# Fitting a nanobody to a bleomycin resistance family protein

The target is a bleomycin resistance family protein from candidate phyla bacteria. Its site spans strands bearing hydrophobic and charged side chains, nearby loops and an acidic helical stretch.

Target sequence: MTKLTGITTELMVDDMEKSIDFYREVLGFKIILSEPKSDPFFVILQNGKVDLMLYQRKQFAEEIPSFKKIPVGGSIALYIGVENITSFFDDIKSKVKIIQPLHKTGYGSVEFSCEDYNGYLLMFHEGN

Starting nanobody: EVQLVESGGGLVQPGGSLRLSCTASGMTSYFNIMGWYRQAPGNQRELAATIISEGLPYYADSVKGRFTISRDKNTVYLQMNSLKPEDTAVYYCHLIAIDYNRRVARYWGQGTQVTVSS

Predicted structure:
Amino acid sequence: MTKLTGITTELMVDDMEKSIDFYREVLGFKIILSEPKSDPFFVILQNGKVDLMLYQRKQFAEEIPSFKKIPVGGSIALYIGVENITSFFDDIKSKVKIIQPLHKTGYGSVEFSCEDYNGYLLMFHEGN
Amino acid sequence: EVQLVESGGGLVQPGGSLRLSCTASGMTSYFNIMGWYRQAPGNQRELAATIISEGLPYYADSVKGRFTISRDKNTVYLQMNSLKPEDTAVYYCHLIAIDYNRRVARYWGQGTQVTVSS
Repeated sequence: MTKLTGITTELMVDDMEKSIDFYREVLGFKIILSEPKSDPFFVILQNGKVDLMLYQRKQFAEEIPSFKKIPVGGSIALYIGVENITSFFDDIKSKVKIIQPLHKTGYGSVEFSCEDYNGYLLMFHEGN
Repeated sequence: EVQLVESGGGLVQPGGSLRLSCTASGMTSYFNIMGWYRQAPGNQRELAATIISEGLPYYADSVKGRFTISRDKNTVYLQMNSLKPEDTAVYYCHLIAIDYNRRVARYWGQGTQVTVSS
């Protein structure tokens, strides 16, 4: 029986510089890889145990033409665990488009959600 | 330990073709990028072409349309067509490996000389 060994999140972006700025300046991610090192088409961002890969649309569309017309922001959500979620929410709430404000779920977690620069839904949670 | 074994360099006339290959062994990463950098005499090492494990290639503007990168598991190939004297350089196989601890490591081959000369 084949077993899957992992998954890695890759997000297509239209403006790499703006996308990086959002994750770095608003969400506290750091760049752990840029390829090439200047003006990259591909980066890996990290905050704690969370990794995200960003891919420039231009490179995707050169090899997979259907990506040329697919809007960034897709119909996915990233469910992201965070420490001190109330403080985190207070720190960023005025800097992002909040989709669901801070609230307690029926299962004991505290959550909120926002969009990233490209419209990707980020759902932050703590607890449970 | 990770090792990169390159082959395929040589001397060709302008307009000619060469095919480079590089095989990586000893990798423990689950995500990696393989490709080719090149270094002409007196210049800094620059990216020529790279391919991510999902199979999407990237090319520097100076080689786009003339070079084709491809990959079969741990072996990366660079087909170089319509070679120009400006392509003369040492070509280095390049591997970026990312492990389960999210550590990034870069590895280089020993380099193979490509000389385009009339």

All complexes here are computed models, and the outcomes drawn from them are predictions rather than measurements. Residues are numbered sequentially along each chain, not by an antibody scheme. Each candidate mutates the current lead, initially the starting nanobody.

## 1. Y30F+R106K

How does Y30F+R106K fare?

It scores below the starting design and is dropped. In CDR3, binder R106 forms a salt bridge with target E35 and hydrogen-bonds to the target's S34 backbone, while Y30 in CDR1 has no stable contact. The candidate cannot be placed reliably, so the cause is unclear.

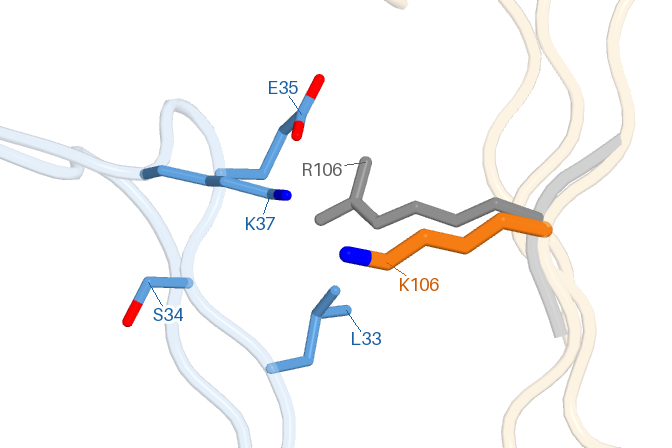
R106K overlaid on the earlier pose, with the old side chain gray, the new one orange and target S34, E35 and K37 blue. These views use one predicted model apiece and draw its polar contacts as dashes; the text counts only contacts that most of the models share.

## 2. F31V+R106L

What does F31V+R106L do?

Predicted affinity is lower, so the starting design stays. Binder F31 in CDR1 rests against target F42, I44 and M53. Valine may cover that patch poorly, and leucine at 106 cannot form a salt bridge, but the modelled placement is too uncertain to tell.

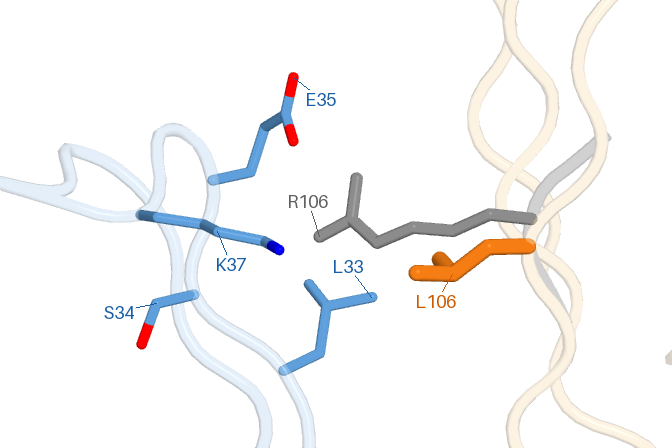
R106L beside target S34, E35 and K37.

## 3. P57R+R106E

Does P57R+R106E help?

The pair is predicted to be helpful and gives a new current lead. In CDR2, R57 keeps proline's contact with target E63 and adds a salt bridge. Binder R106 sat near the like-charged target K37; E106 pairs with that lysine, giving up the links to target S34 and E35. Better charge matching at either position could explain the gain.

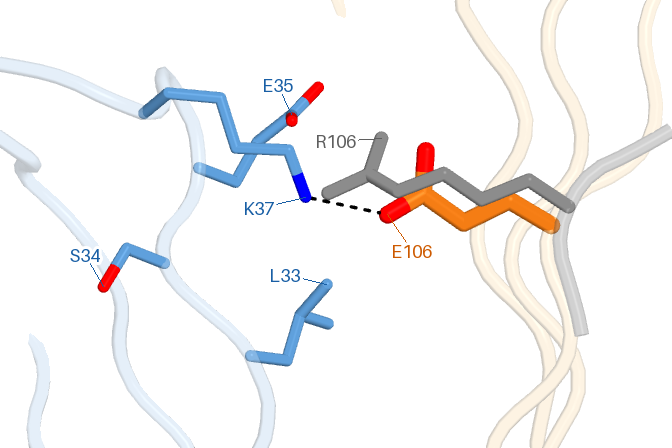
R106E with target S34, E35 and K37.

## 4. I33F+G55T

What comes of I33F+G55T?

Predicted affinity is higher, and both mutations carry forward. In CDR1, I33 touched only target F42, whereas F33 also reaches target L33 and E35. In CDR2, T55 settles against target F60 and I64, where glycine only grazed the surface. Binder L56 also gains target Q59. The larger side chains plausibly fill spare room.

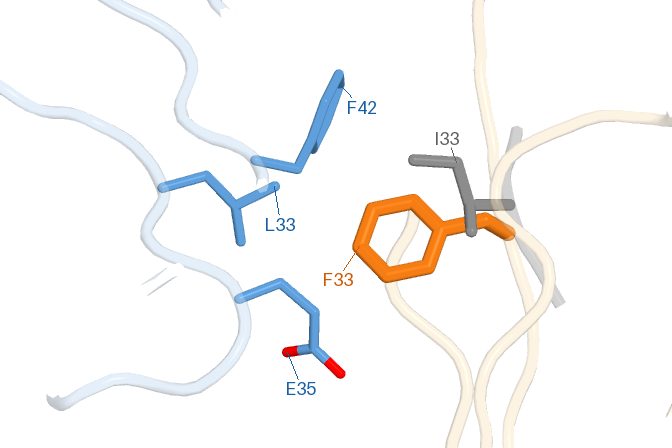
I33F near target L33, E35 and F42.

## 5. R57K+Y58K+I96V

How does R57K+Y58K+I96V compare?

It scores above the current lead and replaces it. Binder R57 was by now touching target E63 without a salt bridge, and K57 restores one. Binder K58 keeps tyrosine's contacts with target F41 and Q59, and V96 in CDR3 still meets target L33. The restored bridge may contribute, though binder Y30 loses a hydrogen bond to target T8.

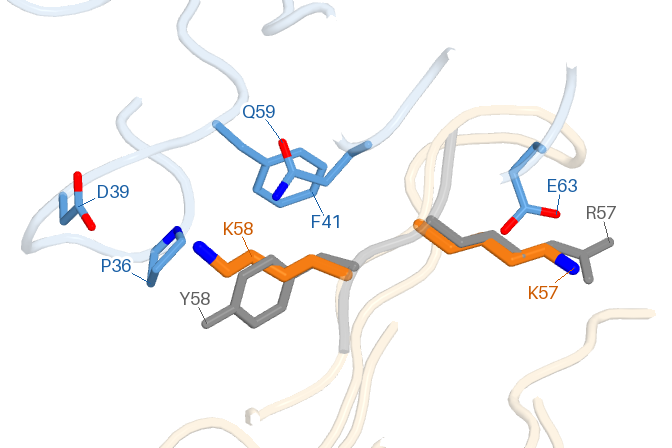
Y58K and R57K with target F41, Q59 and E63.

## 6. I52K+R102L

What happens with I52K+R102L?

The pair is predicted to be harmful and is not kept. In CDR2, I52 lies against target F41 and F42, but K52 only brushes target Y55 and E63. In CDR3, L102 touches target T8 and D51, without arginine's salt bridge to D51 or the hydrogen bonds to target Q46 and G48. The binder shifts, and its framework Y37 loses a hydrogen bond to target E35.

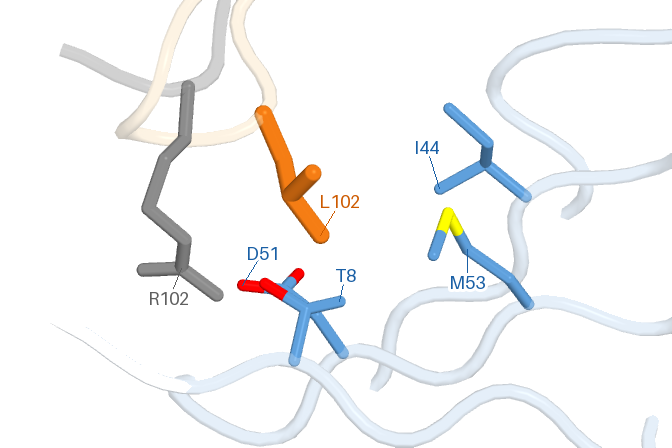
R102L near target T8 and D51, with the old binder overlaid on the new pose.

## 7. F31I+I98V

Does F31I+I98V change the picture?

Predicted affinity is far lower, and the current lead stands. Binder I31 retains target M53 but loses F42 and I44, while V98 in CDR3 scarcely reaches target I44, which isoleucine covered. Binder R102 also loses hydrogen bonds. This hydrophobic patch seems to need more bulk than the pair supplies.

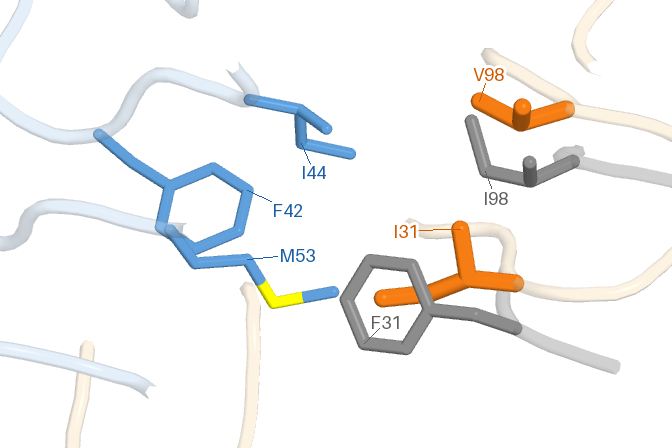
F31I and I98V with target F42, I44 and M53.

## 8. L56A+A97L

Where does L56A+A97L land?

It scores far below the current lead and is discarded. L56 in CDR2 nestles among target F41, F42, Y55, Q59 and F60, whereas alanine meets only target E63, and the binder moves. CDR3 position 97 makes no lasting contact either way. Lost leucine packing is a likely cause, though an indirect effect of A97L remains possible.

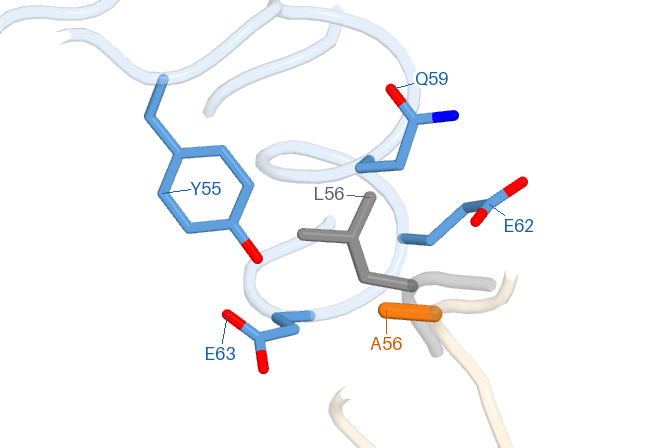
L56A near target Y55, Q59 and E63, with the old binder superimposed on the new pose.

## 9. I52K+A97L

What is the effect of I52K+A97L?

It is predicted to be very harmful, so neither mutation stays. Binder K52 trades the rings of target F41 and F42 for a hydrogen bond to target Y55 and a salt bridge with target E63. The pose changes, and binder L97 again finds no steady partner. The new polar links apparently fail to make up for lost packing.

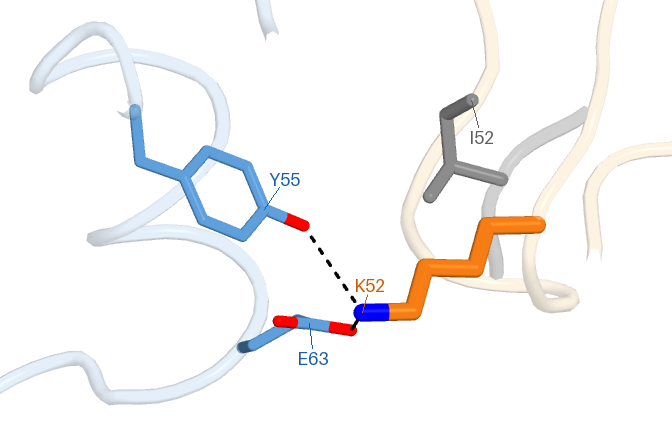
I52K with target Y55 and E63, the old binder overlaid on the new pose.

## 10. I52K+L56A

How does I52K+L56A perform?

Predicted affinity is much lower, leaving the current lead in place. Both binder positions leave target F41 and F42 for target E63, with which K52 forms a salt bridge. The binder repositions, probably because CDR2 has lost its hydrophobic anchors.

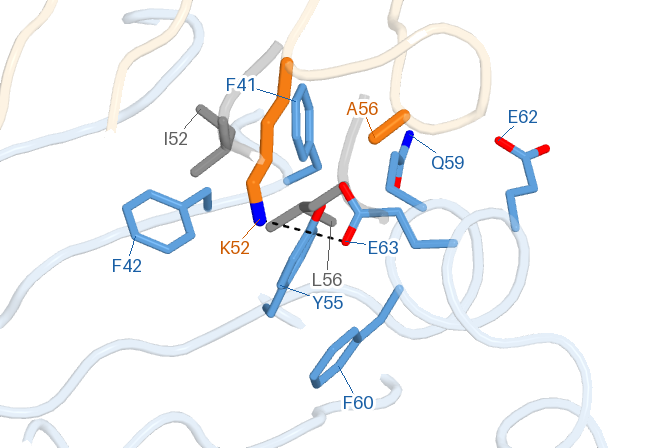
L56A and I52K among target F41, F42, Y55 and E63.

## 11. I52K+S53G

What about I52K+S53G?

This candidate scores far below the current lead and is set aside. Binder K52 keeps target F42 but loses F41, and binder position 53 has no stable contact before or after. Binder T55 lets go of target F60 and I64, and binder Y37 loses its bond to target E35. A charge beside the aromatic patch, or a loop loosened by glycine, could be responsible.

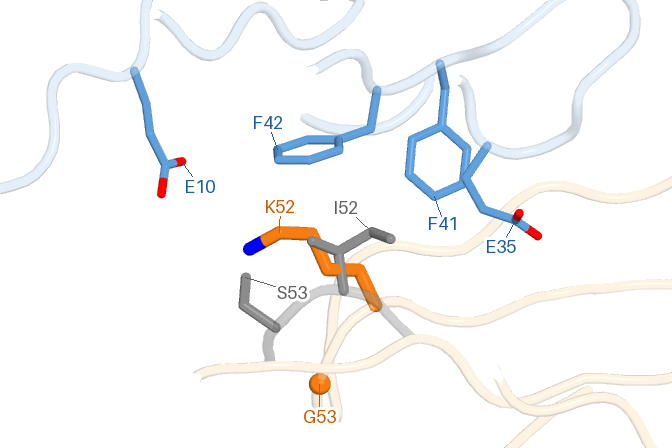
I52K and S53G with target E35, F41 and F42.

## 12. T50D+K58Y

Does T50D+K58Y help?

Predicted affinity is lower, and the pair is dropped. In CDR2, D50 keeps threonine's contacts with target E35 and F41 but puts a negative charge beside E35, which binder E106 now also approaches. Binder Y58 touches the same residues as lysine. Charge repulsion is the likelier explanation.

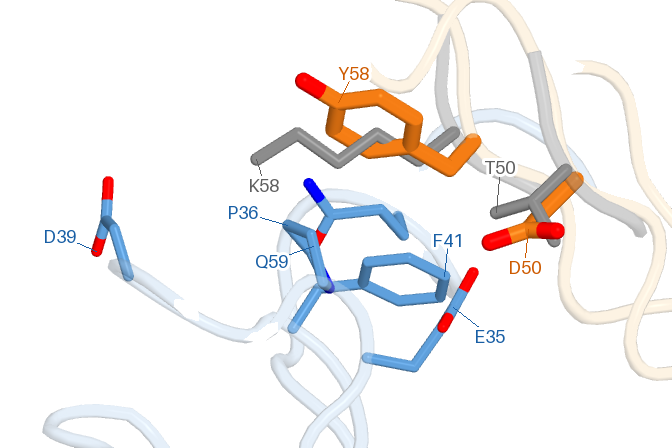
K58Y and T50D near target E35, F41 and Q59.

## 13. F31I+I52K+R102L

What follows from F31I+I52K+R102L?

The combination is predicted to be very harmful and is not adopted. The binder shifts, its I31 has no steady contact, and its K52 leaves the aromatic patch to pair with target E63. Binder L102 touches target D51 but cannot complement its charge. All three CDRs lose contacts, so no single mutation can be blamed.

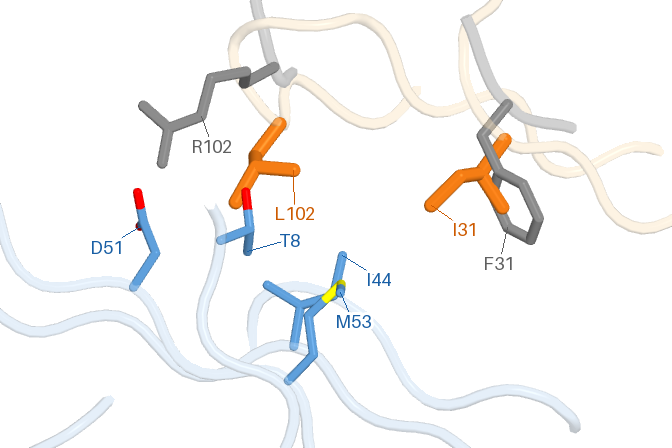
R102L and F31I with target I44, D51 and M53, the old binder overlaid on the new pose.

## 14. F33Y+R102L

How does F33Y+R102L turn out?

It scores far below the current lead, which is retained. Tyrosine adds a hydroxyl to a ring that sat against target L33, E35 and F42, while leucine removes the charge that paired with target D51. No dependable pose emerges, so the new contacts are unknown.

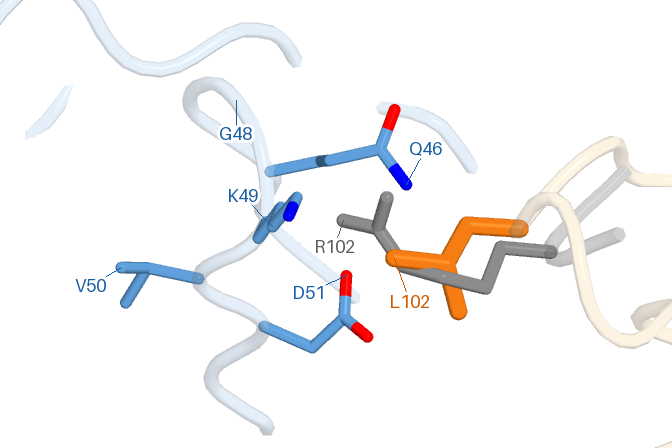
R102L beside target Q46, G48, K49 and D51.

## 15. R102V+E106Y

What does R102V+E106Y bring?

Predicted affinity is far lower, and neither mutation is kept. The candidate removes the CDR3 charges that paired with target D51 and K37. Losing those salt bridges plausibly matters, but the model is too uncertain to confirm it.

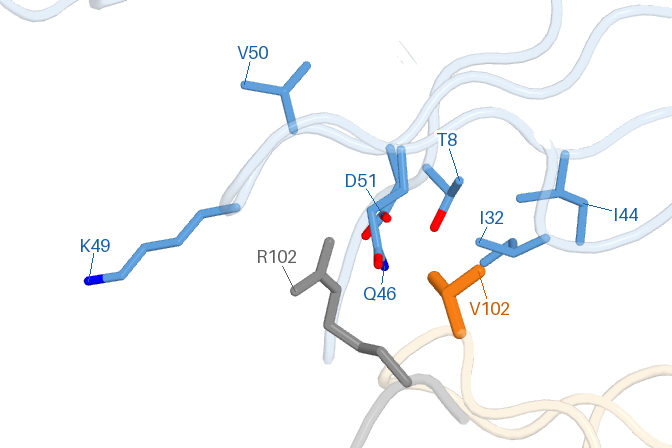
R102V near target Q46, K49 and D51.

## The resulting design

Candidate 5 is the best overall, with predicted affinity far higher than the start and a confidently modelled interface. It carries I33F+G55T+P57K+Y58K+I96V+R106E.

Final sequence: EVQLVESGGGLVQPGGSLRLSCTASGMTSYFNFMGWYRQAPGNQRELAATIISETLKKYADSVKGRFTISRDKNTVYLQMNSLKPEDTAVYYCHLVAIDYNRRVAEYWGQGTQVTVSS

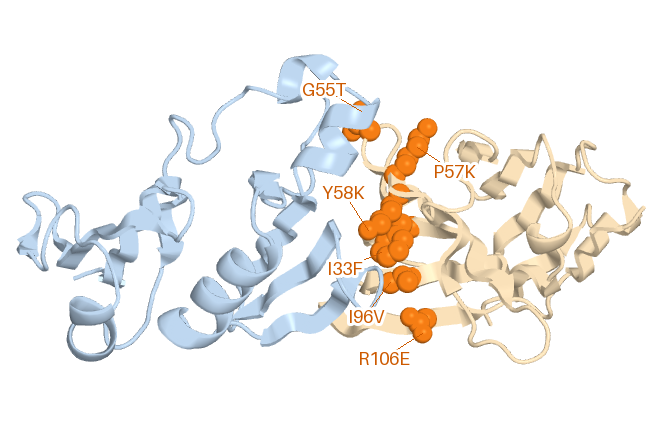
The final complex, with the target pale blue, the binder pale orange and side chains that differ from the start as orange spheres.

## What does this target want from a binder?

The predictions favor substantial hydrophobic side chains over the target's nonpolar patches. Binder F31 and F33 flank target F42, binder I98 covers target I44, and binder I52 and L56 meet target F41 and F42. Binder T55 extends the packing to target F60 and I64.

They also favor complementary charges: binder K57 with target E63, binder R102 with target D51, and binder E106 with target K37. The binder's framework adds K64 at target E62 and a hydrogen bond from Y37 to target E35.

Because the mutations come in groups, single-position preferences remain inferences. Still, the predictions argue against shrinking binder positions 31 or 56, placing lysine at 52 or an acid at 50, and leaving 102 or 106 uncharged. Here they favor a new salt bridge only when the hydrophobic packing survives.